# Mutating a minibinder against a Crp/Fnr family regulator

The target is a Crp/Fnr family transcriptional regulator from Planctomycetota.

Target sequence: MQMIGLSPRKIDFSTLCVTVEKRLCELGHLVPHQFPMTQREVIRSGETVGVYFCVHGPRSVKLTAICDFSKNTVIFYGSDGIRSESLHVMVKEPTAVSA

Starting minibinder: MSLEEKYEKLKKAAQQFAEDYLSILGGSTKIKDDEETLKNVEEIFSDQVESLIKQNLPVSDEETKELVQILFDSFIEEFIEKAEKKQ

This is the structural model for those sequences.
């Protein structure tokens, strides 16, 4: 018997943001909630199809991820720009992306 | 590692990011005629690549902006060319 909630489920955008922030901080060895995270919509033909996330660390260090709403993936990059990992996540499309 | 070797590794990393980004956009030649999408691509690509340059190369802010523009122009030209060949 599988636990309820272990299957892929749509999460709201705010939960995605918390998940991404936490993971970026882990990958960058940063204390969570100490550094700002910005978001930029990925636009295709006037439609938001994803989100680009950036945690702004010390000394101009940036940790980044890009979310594709249609492929249900978030790709995380290291400071060298190399793809470090990806996450499968189904997201309810937001009506607006906060800054 | 020489400066040239660092730049080539950075260029390859930027290209990997561009490929991932283009996968989201679907690889359409329509992007060249879509001003909003192109502006959005330029902004996000530039933000990512500026970060890579600042963290990995000993260059000034002005040199950073120049390199970002060179890479962006090269990437967009290559992307449009590849998309046109698929049609």
């Amino acid at each position: 018997m599988q636990m309820i909630g272990l299957s892929p489920r749509k999460i709201d955008f705010s939960t995605l943001c918390v998940t991404v922030e936490k993971r970026l901080c882990e990958l960058g060895h940063l204390v969570p909630h100490q550094f700002p995270m910005t978001q930029r919509e990925v636009i295709r033909s006037g439609e938001t199809v994803g989100v680009y996330f950036c945690v702004h660390g010390p000394r101009s260090v940036k940790l980044t991820a890009i979310c594709d709403f249609s492929k249900n993936t978030v790709i995380f990059y290291g400071s060298d720009g190399i793809r470090s990992e990806s996450l499968h996540v189904m997201v309810k499309e937001p009506t607006a992306v906060s800054a | 590692m020489s400066l040239e070797e660092k730049y080539e590794k950075l260029k390859k990393a930027a290209q990997q990011f561009a490929e991932d980004y283009l996968s989201i956009l679907g690889g359409s030649t329509k992007i060249k005629d879509d001003e909003e999408t192109l502006k959005n691509v330029e902004e996000i690509f530039s933000d990512q690549v500026e970060s890579l340059i600042k963290q990995n190369l000993p260059v000034s802010d002005e040199e950073t902006k120049e390199l970002v523009q060179i890479l962006f122009d090269s990437f967009i030209e290559e992307f449009i060319e590849k998309a046109e060949k698929k049609q």

All structures and binding effects here are computed predictions, and only experiments could confirm them.

## The binder's loop and the edges of the interface

Imagine changing the binder's isoleucine 31 to valine, at a loop position with no lasting target contact. How would affinity compare with the starting design, our first reference? Predicted affinity is roughly unchanged, so the reference stays. Val31 makes no lasting contact either, which probably explains why trimming it matters so little.

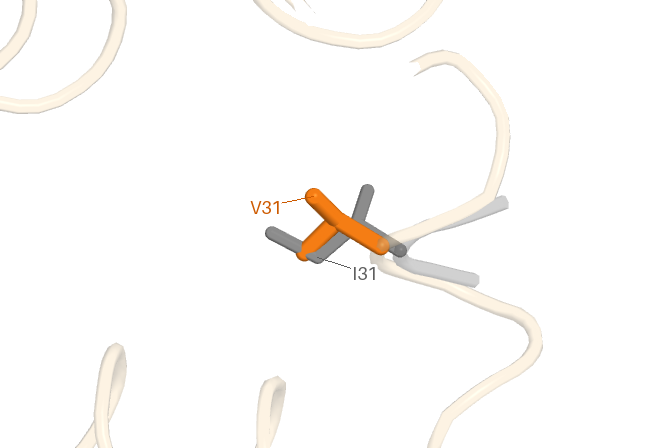
Isoleucine 31 to valine, with the old side chain in gray and the new in orange; target residues, otherwise blue, are too distant to appear. Throughout, dashed lines are the polar contacts of just the one model drawn; the text counts only contacts that most of the models share.

In the binder's second helix, Leu52 rests against the target's Asp80 and Gly81. Which way does leucine 52 to isoleucine shift affinity? Upward, by prediction, and this mutant becomes the reference. Ile52 touches the same residues, while the binder's Lys9 gains a salt bridge to Asp80 and its Gln16 meets target Ile82. Some contacts go, including binder Asp47's bridge to target Lys62. Branching closer to the backbone may seat the helices better against this target loop.

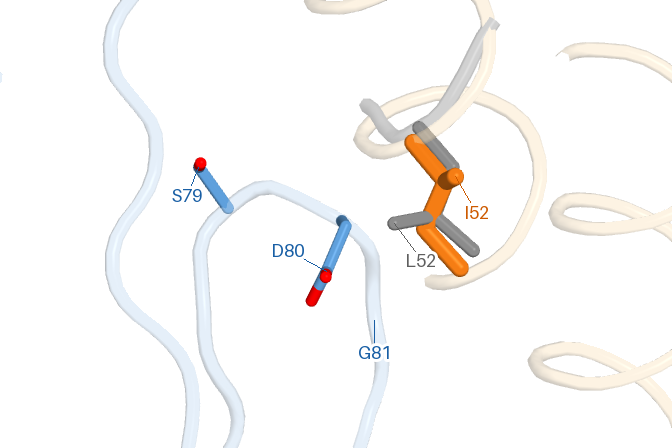
Leucine 52 to isoleucine, beside target Ser79, Asp80 and Gly81.

Ser23, in the binder's first helix, hydrogen-bonds to target Lys71 through both backbone and side chain. Does serine 23 to asparagine strengthen the hold? No, modelled binding stays about where it was, and serine remains. Asn23 keeps only the backbone bond, suggesting that the side-chain bond to this flexible lysine adds little.

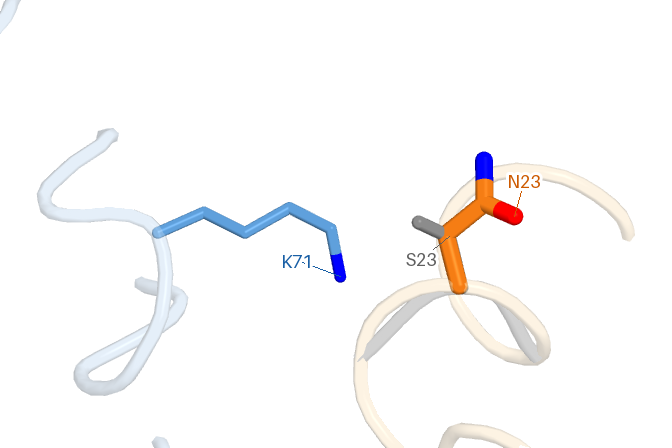
Serine 23 to asparagine, next to target Lys71.

Asn56, in the binder's second helix, hydrogen-bonds to the backbone of target Ser79. Can you change asparagine 56 to serine without losing binding? No, binding is expected to drop, so the mutation is set aside. Ser56 has no stable target contact, and its neighbor Gln55 loses a hydrogen bond to the backbone of target Lys62. Serine probably cannot place a hydrogen-bond donor where asparagine's amide does.

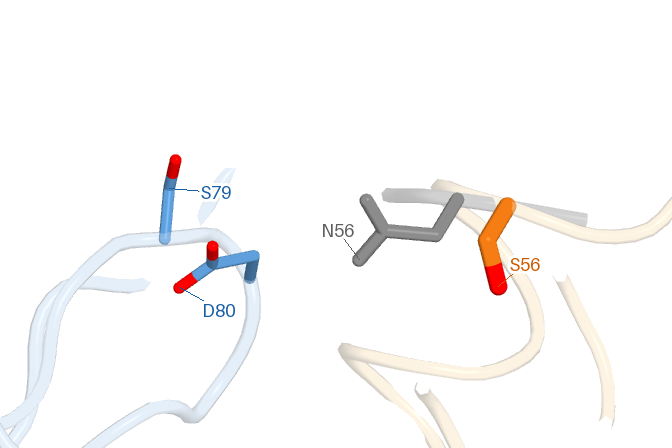
Asparagine 56 to serine, with target Ser79 and Asp80.

Glu43, also in the second helix, forms a salt bridge with target Arg40. How would a mutant differing only by glutamate 43 to glutamine compare? Its computed affinity is comparable, and the reference stands. The neutral Gln43 gives up the salt bridge but still lies against Arg40, so this charge pair appears dispensable.

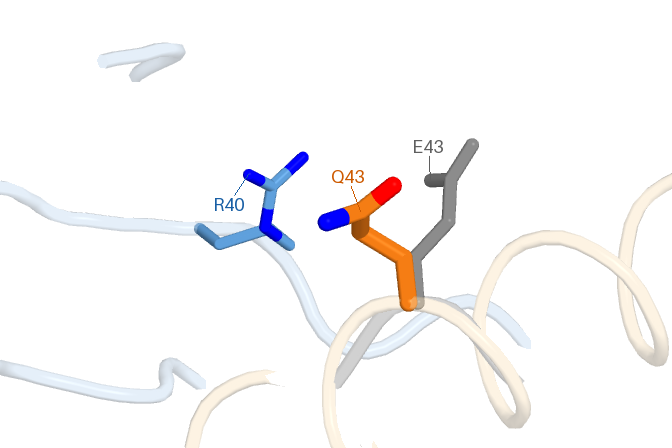
Glutamate 43 to glutamine, alongside target Arg40.

Back at the binder's Ser23, which hydrogen-bonds to target Lys71, in which direction does serine 23 to aspartate move affinity? In neither, according to the prediction, so serine stays. Like asparagine, Asp23 retains just the backbone bond. No salt bridge to the lysine appears, a reminder that nearby opposite charges need not pair up.

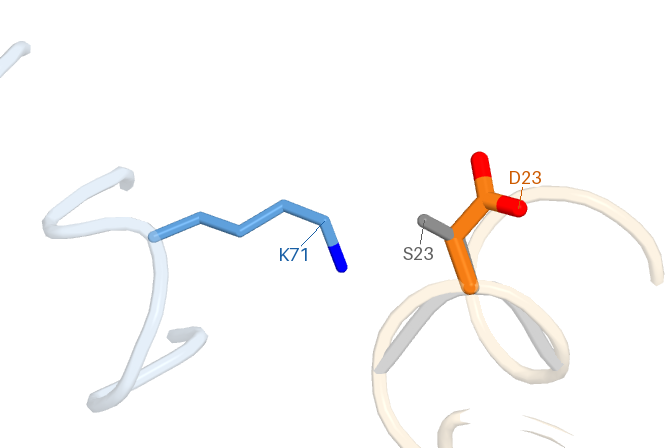
Serine 23 to aspartate, near target Lys71.

## The target's strands and the loop around Gly81

From the binder's second helix, Asn40 hydrogen-bonds to the backbone of target Glu41 and Ile43 and also leans on Ile43. Does asparagine 40 to isoleucine tighten the grip? No, predicted binding gets much weaker, and asparagine is kept. Ile40 only grazes target Arg40, and binder Lys9 loses its bridge to target Asp80. An amide can both donate and accept hydrogen bonds along an exposed strand, and a hydrocarbon side chain probably leaves those backbone groups unsatisfied.

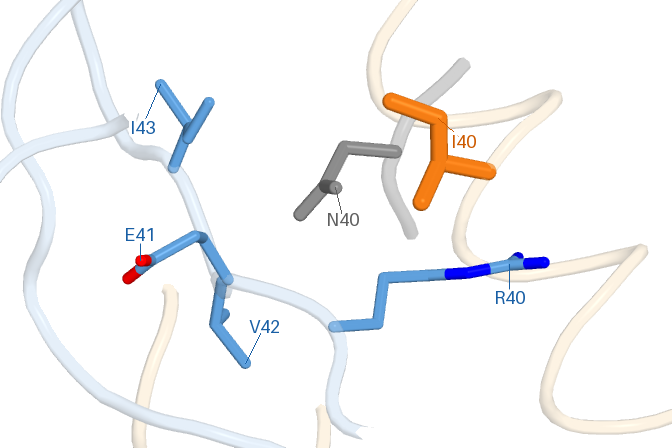
Asparagine 40 to isoleucine, along the target strand from Arg40 to Ile43.

In the first helix, the binder's Ile24 nestles against target Val49, Ile66 and Asp68. Can you order isoleucine 24 to leucine without worrying about binding? No, binding is predicted to fall, and the reference is unchanged. Leu24 touches the same residues, so its contacts alone do not explain the drop. Elsewhere, binder Glu43 loses a salt bridge while binder Asp47 gains one. Leucine branches farther from the backbone and may fit this patch less comfortably.

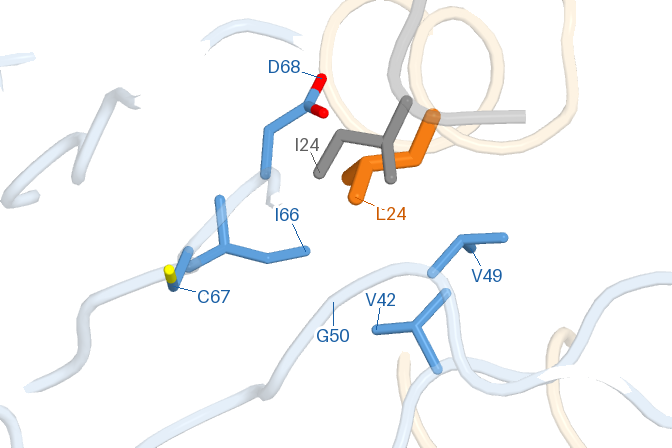
Isoleucine 24 to leucine, among target Val42, Val49, Ile66 and Asp68.

Ala13, earlier in the same helix, sits against target Gly81. If the only mutation is alanine 13 to glutamate, how does affinity compare? It is predicted to be far lower than the reference's, so alanine stays. Glu13 contacts target Ile82 instead, and binder Lys9 loses its hold on target Asp80. The close approach to glycine probably leaves little room for a long side chain, and a negative charge near Asp80 may add to the cost.

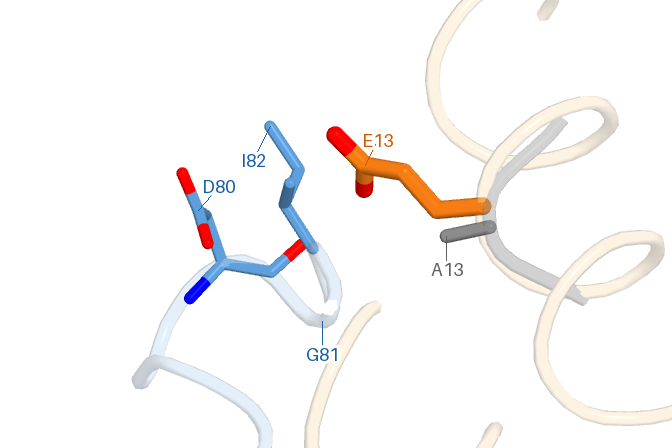
Alanine 13 to glutamate, by target Asp80, Gly81 and Ile82.

One helical turn along, the binder's Phe17 lies against target Tyr52, Ile66 and Tyr77. Which way would you expect phenylalanine 17 to methionine to move affinity? Computed affinity goes down, and the mutation is dropped. Met17 keeps Tyr77 and reaches target Gly81, but loses Tyr52 and Ile66. A flexible chain seems to cover this hydrophobic surface less well than a broad aromatic ring.

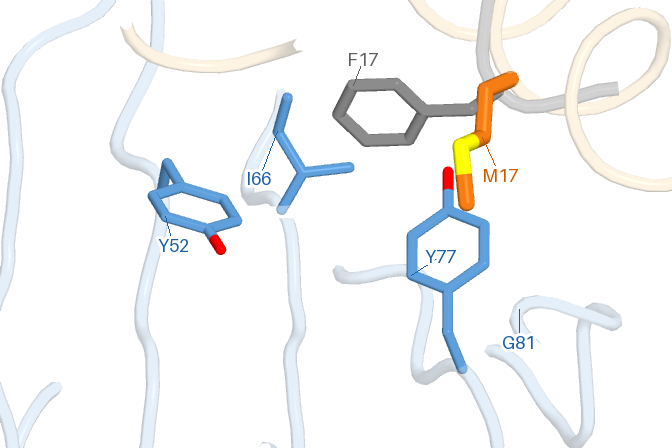
Phenylalanine 17 to methionine, with target Tyr52, Ile66, Tyr77 and Gly81.

Return to the binder's Asn40 and its bonds to the backbone of target Glu41 and Ile43. Does asparagine 40 to phenylalanine strengthen binding? No, modelled binding is far weaker, and the reference holds. Phe40 does make contact with target Arg40 and Val42, but the backbone hydrogen bonds are gone. Together with the isoleucine mutant, this suggests that hydrophobic bulk cannot stand in for the amide.

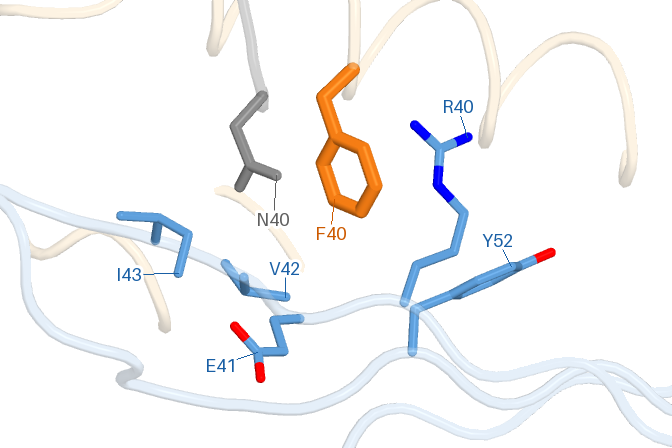
Asparagine 40 to phenylalanine, beside target Arg40 through Ile43 and Tyr52.

Ser51, in the binder's second helix, touches target Lys62. Is it safe for binding to change serine 51 to aspartate? No, a drop is predicted, so serine is retained. Asp51 still touches Lys62, but it is binder Asp47 that gains a salt bridge to the lysine, and binder Gln55 slips away from target Val61. The contacts give no clear cause, though crowding another carboxylate near Asp47 may be costly.

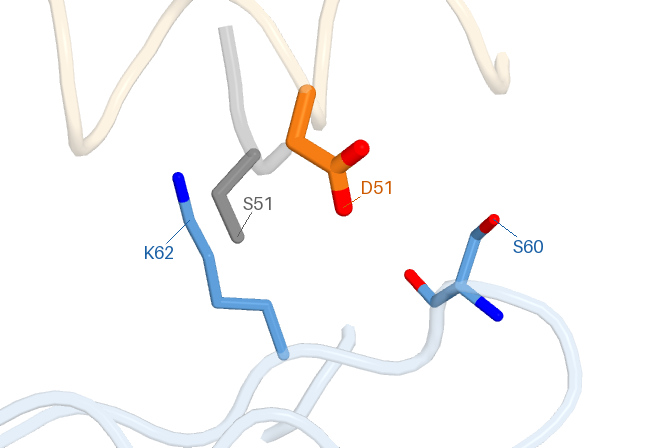
Serine 51 to aspartate, near target Ser60 and Lys62.

Consider again the binder's Ile24, against target Val49, Ile66 and Asp68. How would a version with isoleucine 24 to valine compare? Its predicted affinity is higher, and it becomes the reference, carrying Ile52 with it. Val24 keeps those partners and adds target Val42, which binder Leu25 now touches too. The backbones of binder Gly27 and Thr29 also gain hydrogen bonds to target Arg44. Unlike leucine, valine preserves isoleucine's early branch, and its smaller size may let the helix end and loop settle closer.

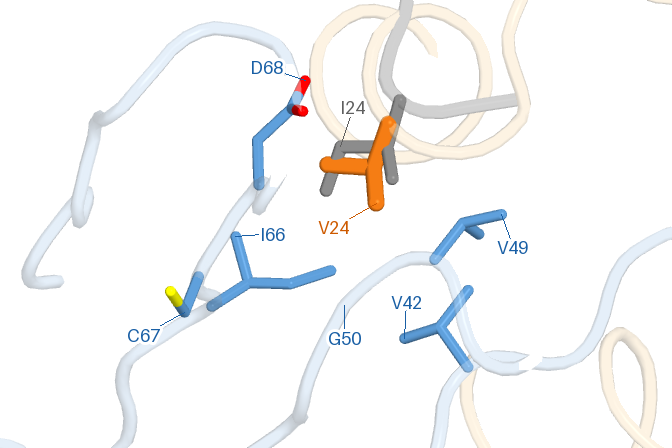
Isoleucine 24 to valine, among target Val42, Val49, Ile66 and Asp68.

## Polar contacts around the hydrophobic center

Asp20, in the binder's first helix, touches target Ile75, hydrogen-bonds to target Tyr77 and lies against target Arg83 in a salt bridge. In which direction does aspartate 20 to isoleucine push affinity? Downward, the prediction says, so aspartate stays. Ile20 retains only Ile75, and the binder's Gln16 and Glu19 also lose contacts with Arg83. The carboxylate may help position that arginine for its other partners.

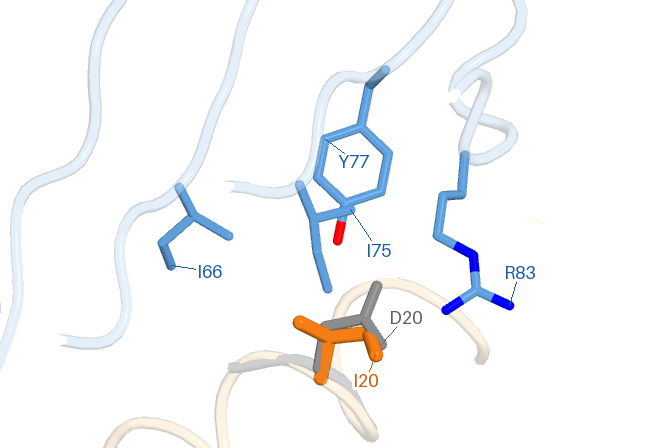
Aspartate 20 to isoleucine, with target Ile66, Ile75, Tyr77 and Arg83.

In the current reference, Asp47 of the second helix forms a salt bridge with target Arg40. Does aspartate 47 to serine improve the hold? No, computed binding stays roughly level, and the mutation is not carried forward. Ser47 only brushes target Arg40 and Tyr52, and binder Glu43 loses its own bridge to Arg40. As with the Gln43 mutant, pairing charges with this arginine seems to contribute little.

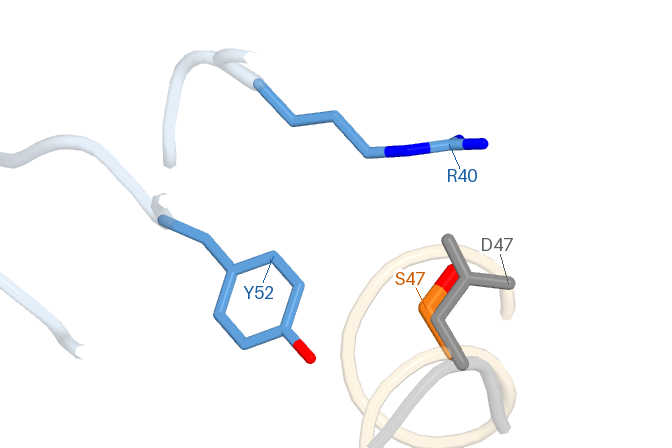
Aspartate 47 to serine, next to target Arg40 and Tyr52.

The binder's Asn56 still hydrogen-bonds to the backbone of target Ser79. Can you change asparagine 56 to aspartate and keep binding intact? No, binding is expected to weaken, so asparagine remains. Like Ser56, Asp56 makes no persistent target contact. Aspartate has nearly the shape of asparagine but lacks its NH2 group, which points to a need for a donor with the appropriate reach.

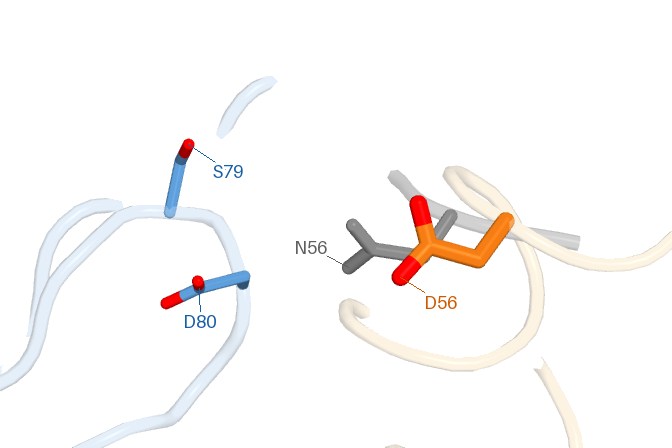
Asparagine 56 to aspartate, by target Ser79 and Asp80.

Next door, the binder's Gln55 rests on target Val61, Lys62 and Ser79 and hydrogen-bonds to the Lys62 backbone. Picture a mutant with glutamine 55 to leucine: how does it compare? Its modelled affinity is lower, and the reference is kept. Leu55 holds on to Val61 and Ser79 but loses Lys62 altogether, and the binder's Glu19 and Asp20 lose contacts with target Arg83. The missing bond from amide to backbone is a plausible cause.

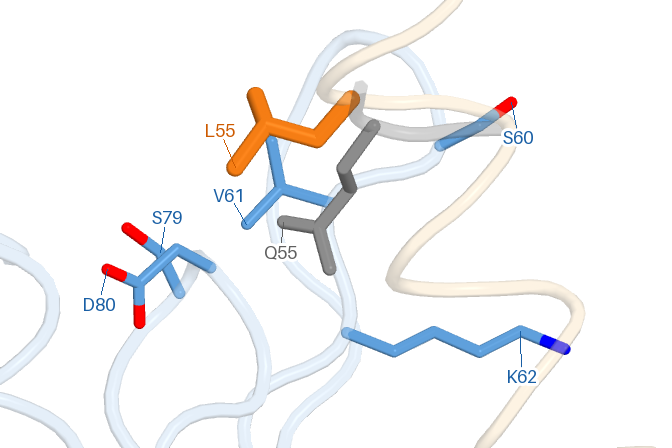
Glutamine 55 to leucine, with target Ser60, Val61, Lys62, Ser79 and Asp80.

## The interface as a whole

The best design combines leucine 52 to isoleucine with isoleucine 24 to valine. It is predicted to bind better than the starting design, and its interface is modelled with confidence.

Final sequence: MSLEEKYEKLKKAAQQFAEDYLSVLGGSTKIKDDEETLKNVEEIFSDQVESIIKQNLPVSDEETKELVQILFDSFIEEFIEKAEKKQ

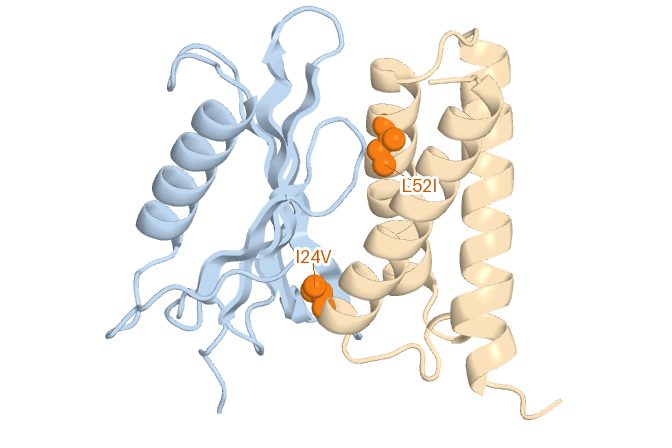
The final complex, with the target in pale blue, the binder in pale orange and the side chains of binder Val24 and Ile52 as orange spheres.

The predictions favor a closely fitted hydrophobic center. On the binder, that means an aromatic ring at position 17 across target Tyr52, Ile66 and Tyr77, and a small residue at 13 opposite target Gly81. Side chains that branch near the backbone are preferred at 24 and 52: valine does best at the former, isoleucine at the latter, and leucine trails at both. The binder's Tyr21, Ile44 and Gln48 also contact the target's strands, but their importance is untested.

Around that center, the predictions favor amides that bond to the target's backbone: binder Asn40 to Glu41 and Ile43, binder Gln55 to Lys62, and binder Asn56 to Ser79. They also favor aspartate at 20, facing target Tyr77 and Arg83, and serine over aspartate at 51. Binder positions 23, 31, 43 and 47 tolerate the mutations tried, with no predicted gain.

The largest predicted losses come from a hydrophobic residue at binder position 40 or a long, charged one at 13, so those are the changes to avoid above all.